Client: Which surface of the target does this antibody Fv cover? The target is a HicB-like antitoxin domain-containing protein from Acidobacteriota.

Target sequence: MPKAKKTYSYQINVVPEKEGGYTVLVPSLPGCISYGASVEEAAANAREAIELHLENLAAHKEPIPDGNDSVCIFTTLVQVTPSHV

Starting Fv: VH: DVQLQESGPSLVKPSQTLSLTCSVTGDLIRNGNWSWIRKFPGNRLEYMGYVLHNGYPFYNPSLKSRISITRDTSKNQYYLDLNSVTTEDTATYYCANNQNFYWGQGTLVTVSA VL: DIVLTQSPATLSVTPGNSVSLSCRASQSVGRFLHWYQQKSHESPRLLIKAASIRGSGIPSRFSGSGSGTDFTLSINSVETEDFGMYFCQQMFRRPMTFGGGTKLEIK

Consultant: It covers the P30–I33 loop, strand residues including E17, T23 and Y35, and a helical face from E48 to H60. Binder residues carry HC or LC for heavy or light chain, and unprefixed residues are the target's. Numbering is sequential along each chain. The structures are modelled and the binding effects predicted from them, not measured.

Client: LC M91, in CDR-L3, only grazes L25, G31 and I33. How does LC M91E affect affinity?

Consultant: Predicted affinity increases, and this becomes the baseline. The glutamate hydrogen-bonds to the G31 backbone and rests against I33, while HC F58 gains contact with Y35. A polar anchor probably suits this loop better than a loose methionine.

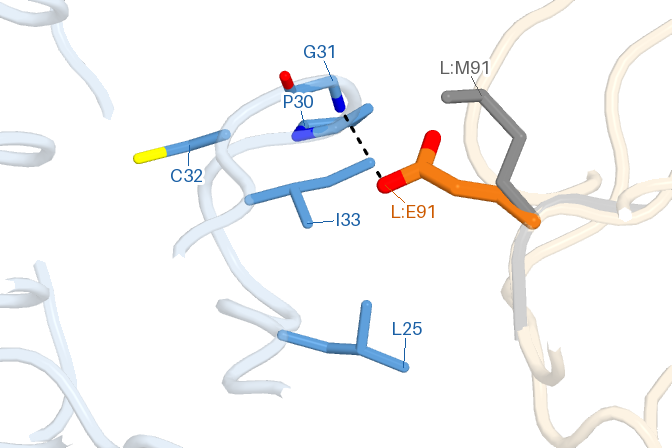
LC M91E beside L25, G31 and I33, with the old side chain gray, the new one orange and target residues blue. Here and below, any dashes link polar atoms that lie close in one sampled model; a bond that most other predictions lack is treated as absent in the text.

Client: LC R94, in CDR-L3, makes a salt bridge with E17 and a hydrogen bond to T23. Does LC R94F enhance binding?

Consultant: No, it sharply reduces predicted binding, and no reliable pose emerges. Phenylalanine can supply neither polar interaction, which likely explains the loss.

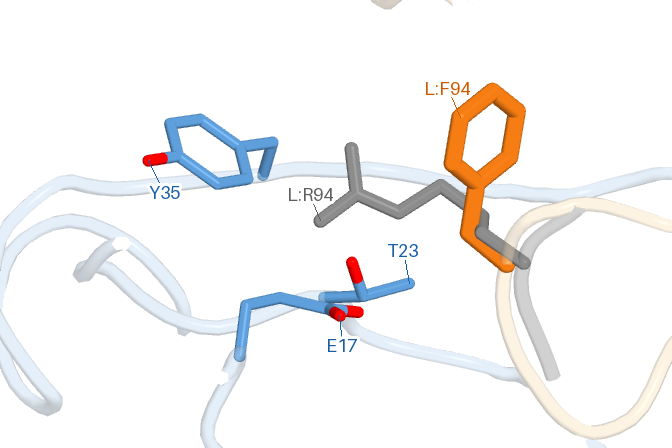
LC R94F with E17, T23 and Y35.

Client: HC F101, in CDR-H3, lies against P30. Should I prioritize HC F101W?

Consultant: There is no particular reason to; predicted binding is about the same, so the baseline stays. Tryptophan touches P30 and G31, and HC H53 switches its hydrogen bond from E48 to S34. The smaller ring seems sufficient.

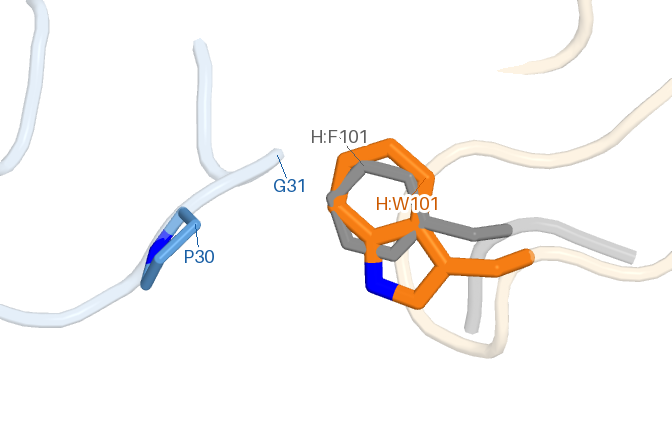
HC F101W with P30 and G31.

Client: Framework residue LC K49 also touches P30. What does LC K49Y do to affinity?

Consultant: Computed affinity drops steeply, with no dependable pose. Lysine's positive charge may matter, given the nearby E62.

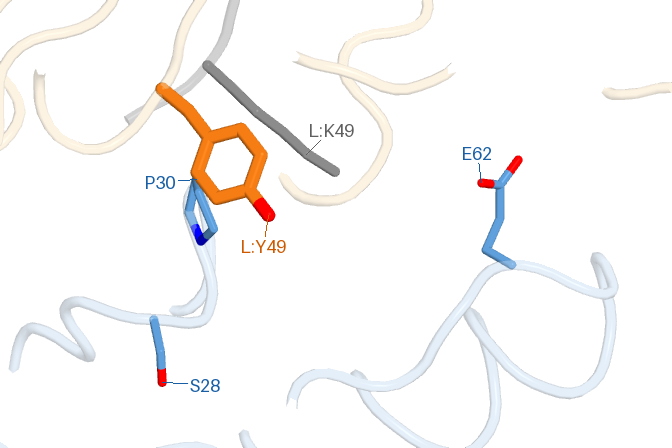
LC K49Y with S28, P30 and E62.

Client: LC E91 holds the G31 backbone and touches I33. Does LC E91F improve binding?

Consultant: No, it reduces predicted binding. The ring only brushes L25, while HC N31 loses target L52 and LC F32 loses V26. Like methionine, phenylalanine lacks a good hydrogen-bonding group, which suggests polarity matters more than bulk here.

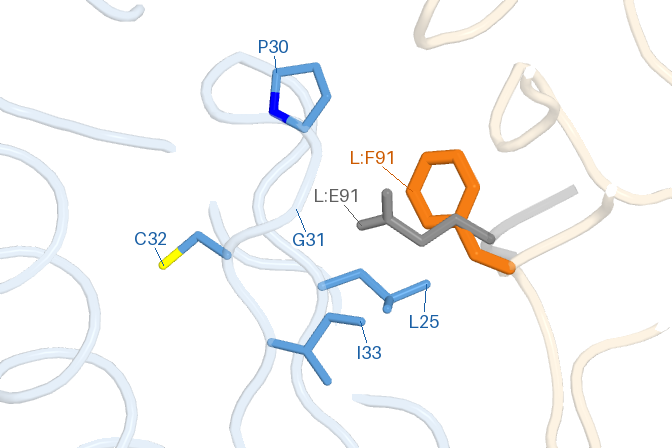
LC E91F with L25, G31 and I33.

Client: HC R30, in CDR-H1, hardly reaches target L52. Is HC R30E worth prioritizing?

Consultant: No, expected binding falls heavily, and the pose is uncertain. So faint a contact doesn't explain this, though the charge reversal may contribute.

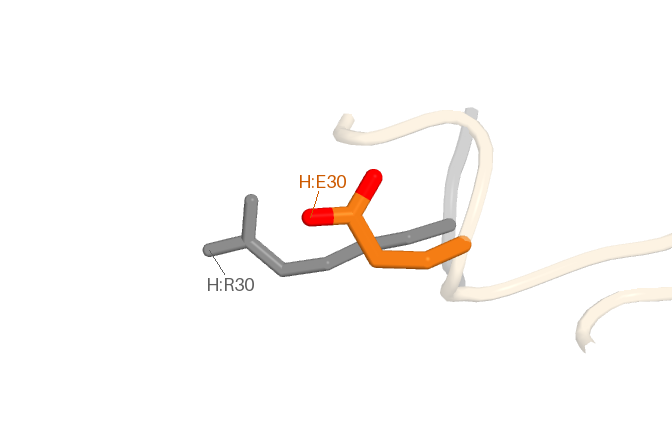
HC R30E laid onto the baseline pose, with no target residue close enough to draw.

Client: The next step pairs that position with HC Y56, which sits in CDR-H2 against Y35. How does HC R30H/Y56R affect affinity?

Consultant: Predicted affinity decreases greatly, without a trustworthy pose. Losing the contact between aromatic rings could hurt, but either replacement might be responsible.

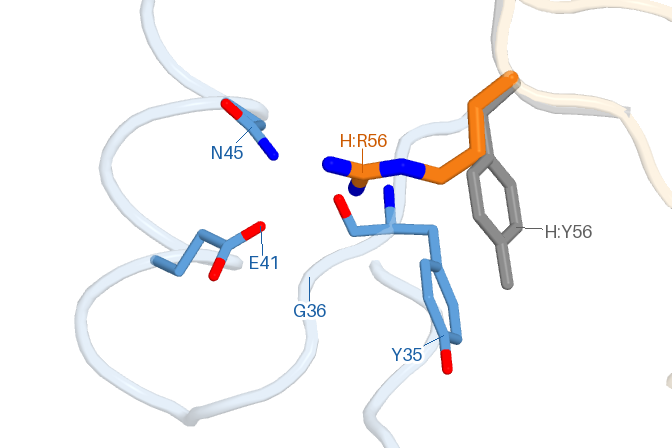
HC Y56R laid onto the baseline pose, near Y35, E41 and N45.

Client: HC N31, in CDR-H1, touches target L52, and LC R94 holds E17 and T23. Does HC N31L/LC R94F enhance binding?

Consultant: No, modelled binding is much weaker, and the Fv has no convincing placement. LC R94F does that alone, so we learn little about the leucine.

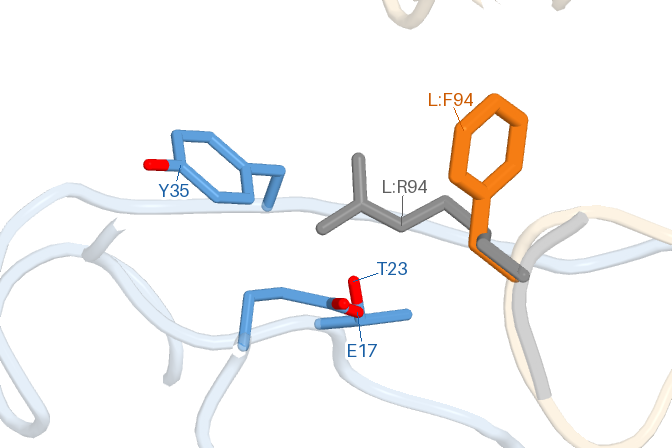
LC R94F from the paired replacement, with E17, T23 and Y35.

Client: HC F58, in CDR-H2, meets Y35, and LC K49 meets P30. Should I prioritize HC F58Y/LC K49N?

Consultant: No, deprioritize it; predicted binding plunges and the pose is unresolved. This fits a need for the lysine, as LC K49Y suggests, but the added hydroxyl on HC Y58 could also matter.

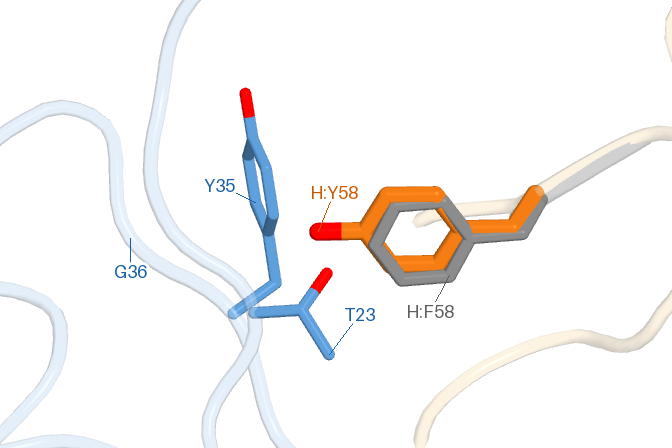
HC F58Y laid onto the baseline pose, near T23, Y35 and G36.

Client: HC P57, in CDR-H2, has no stable target contact, and HC Q99, in CDR-H3, skims target P30, G31, H53 and N56. Evaluate HC P57T/Q99N.

Consultant: Predicted affinity increases, and both replacements join the baseline. HC N99 hydrogen-bonds to target H53, while HC T57 makes no lasting contact. The gain comes despite HC Y50 losing I33, HC L52 losing Y35 and HC H53 losing its bond to E48. The shorter amide may fit the helix better, though removing proline could also help the neighboring loop.

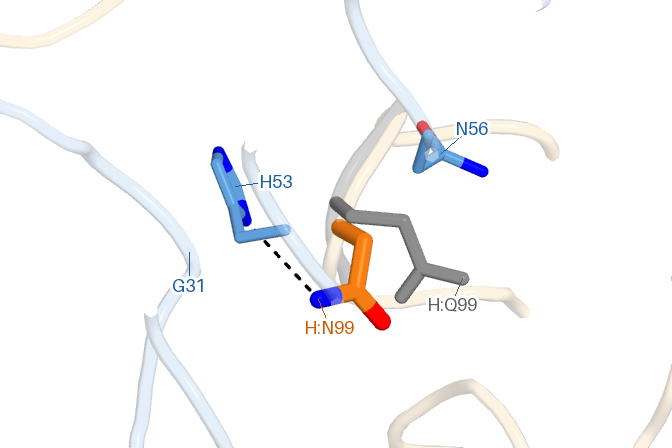
HC Q99N with target G31, H53 and N56.

Client: HC Y56 still rests on Y35, and LC R94 still bonds to E17 and T23. Does HC Y56G/LC R94E enhance binding?

Consultant: No, it greatly reduces predicted binding and leaves the pose in doubt. Glycine removes the ring that meets Y35, and glutamate would likely repel E17. Either could account for the drop.

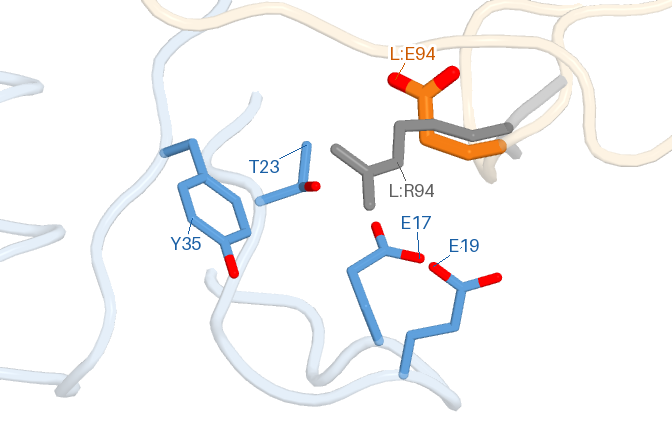
LC R94E with E17, E19, T23 and Y35.

Client: HC N99 now bonds to target H53. Should I prioritize HC N99S?

Consultant: No, predicted binding falls. Serine finds no steady partner, HC H53 stops touching E48, and LC K49 loses a salt bridge that the baseline makes with E62. Asparagine seems to have a fit that the shorter serine and longer glutamine miss.

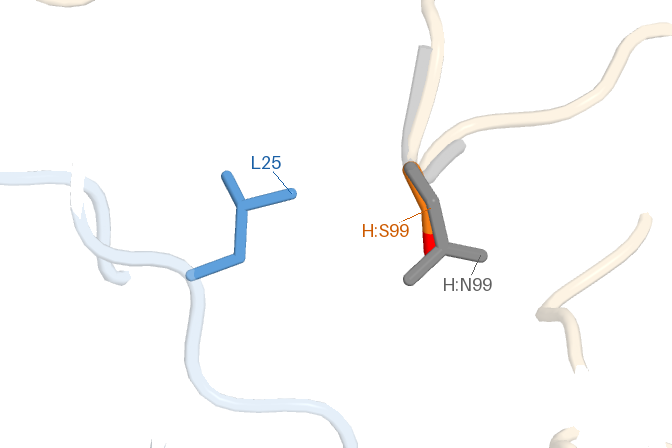
HC N99S with target L25, the baseline binder laid onto the new pose.

Client: This step changes only HC Y56, the partner of Y35. How does HC Y56L affect affinity?

Consultant: Computed affinity decreases sharply. Leucine scarcely reaches Y35, and the salt bridge between LC K49 and E62 disappears. Hydrophobicity alone appears insufficient; a need for tyrosine's broad ring would also fit the arginine and glycine variants.

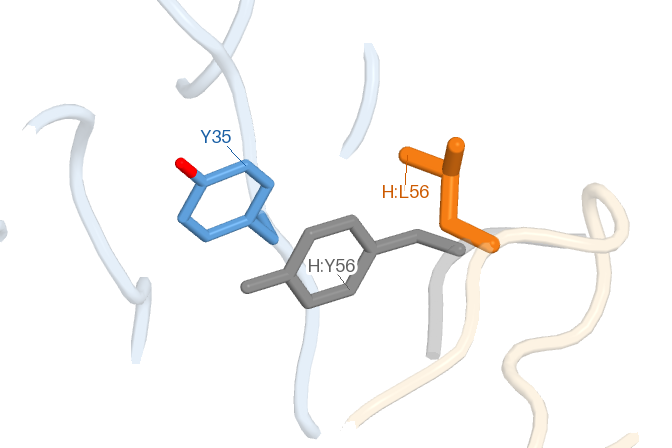
HC Y56L with Y35.

Client: HC D27, in CDR-H1, hydrogen-bonds to N56. Does HC D27T strengthen binding?

Consultant: No, predicted binding is essentially unaltered, and the baseline keeps aspartate. Threonine makes no consistent target contact, so that hydrogen bond probably contributes little here.

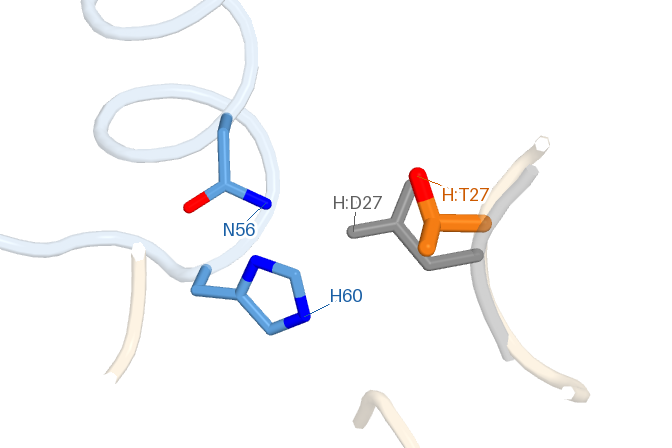
HC D27T with N56 and H60.

Client: HC G32, also in CDR-H1, has no regular contact with the target. Is HC G32L worth prioritizing?

Consultant: Yes, expected binding rises, and it joins the baseline. Leucine settles against N56, and HC D27 gains a hydrogen bond to H60. The added side chain likely fills space beside the helix that glycine leaves empty.

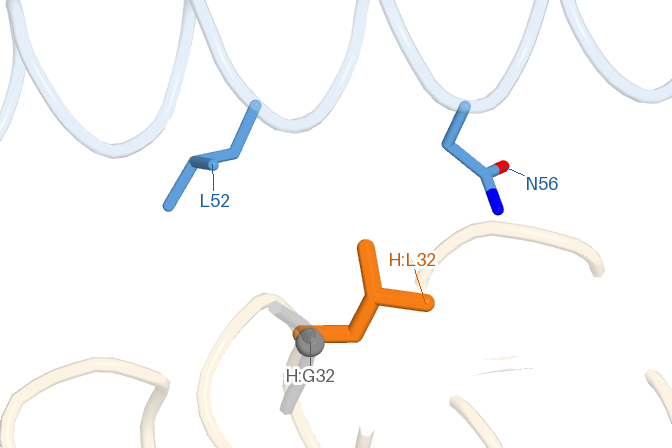
HC G32L with target L52 and N56.

Client: HC N54, in CDR-H2, lightly brushes S34, Y35 and N45, while LC R31, in CDR-L1, has no stable target partner. What does HC N54T/LC R31Q do to affinity?

Consultant: Predicted affinity increases, and both are carried forward. HC T54 lies against N45, while LC Q31 still lacks a lasting contact. Threonine's branched side chain may fit more snugly, but this step cannot separate that from removing the arginine's charge.

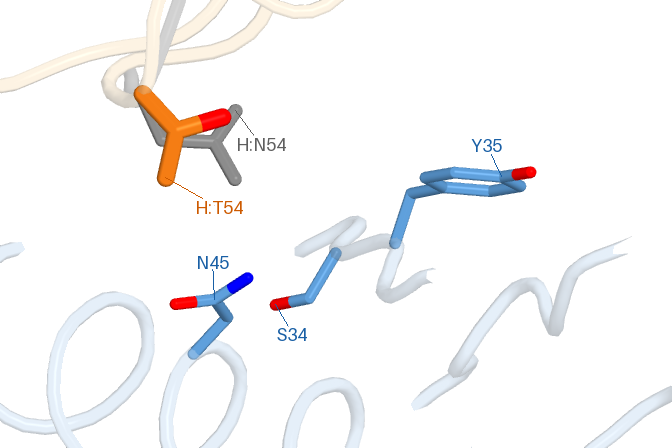
HC N54T with S34, Y35 and N45.

Client: Which design comes out best overall?

Consultant: That last baseline, carrying HC G32L/N54T/P57T/Q99N and LC R31Q/M91E. It is predicted to bind far better than the starting Fv, with a confidently modelled interface.

Final Fv: VH: DVQLQESGPSLVKPSQTLSLTCSVTGDLIRNLNWSWIRKFPGNRLEYMGYVLHTGYTFYNPSLKSRISITRDTSKNQYYLDLNSVTTEDTATYYCANNNNFYWGQGTLVTVSA VL: DIVLTQSPATLSVTPGNSVSLSCRASQSVGQFLHWYQQKSHESPRLLIKAASIRGSGIPSRFSGSGSGTDFTLSINSVETEDFGMYFCQQEFRRPMTFGGGTKLEIK

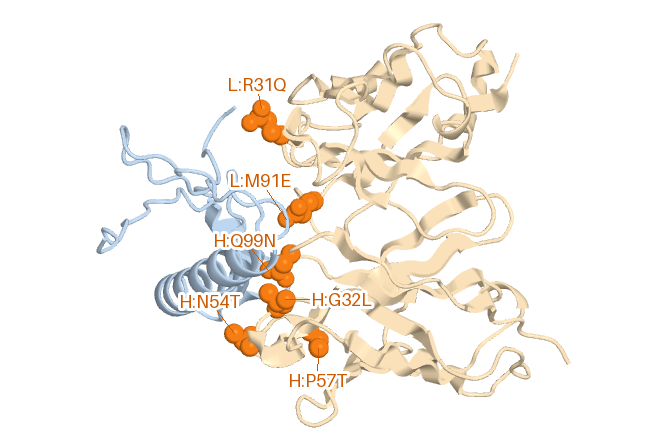
The whole final complex, with the target pale blue, the binder pale orange and side chains that differ from the start as orange spheres.

Client: So what does this target want from a binder?

Consultant: The predictions favor positive side chains facing its glutamates: LC R94 at E17 and LC K49 at E62. At the central loop, they favor glutamate at LC 91 to bond with the G31 backbone, and accept either phenylalanine or tryptophan at HC 101 over P30. Against Y35, they favor tyrosine at HC 56. Along the helix, they prefer asparagine at HC 99 for target H53, leucine at HC 32 for N56, and possibly threonine at HC 54 for N45.

They argue against giving up either of those positive charges, putting phenylalanine at LC 91, shortening HC 99 to serine, or removing the ring at HC 56. They also disfavor glutamate in place of HC R30, even though that arginine makes so little contact.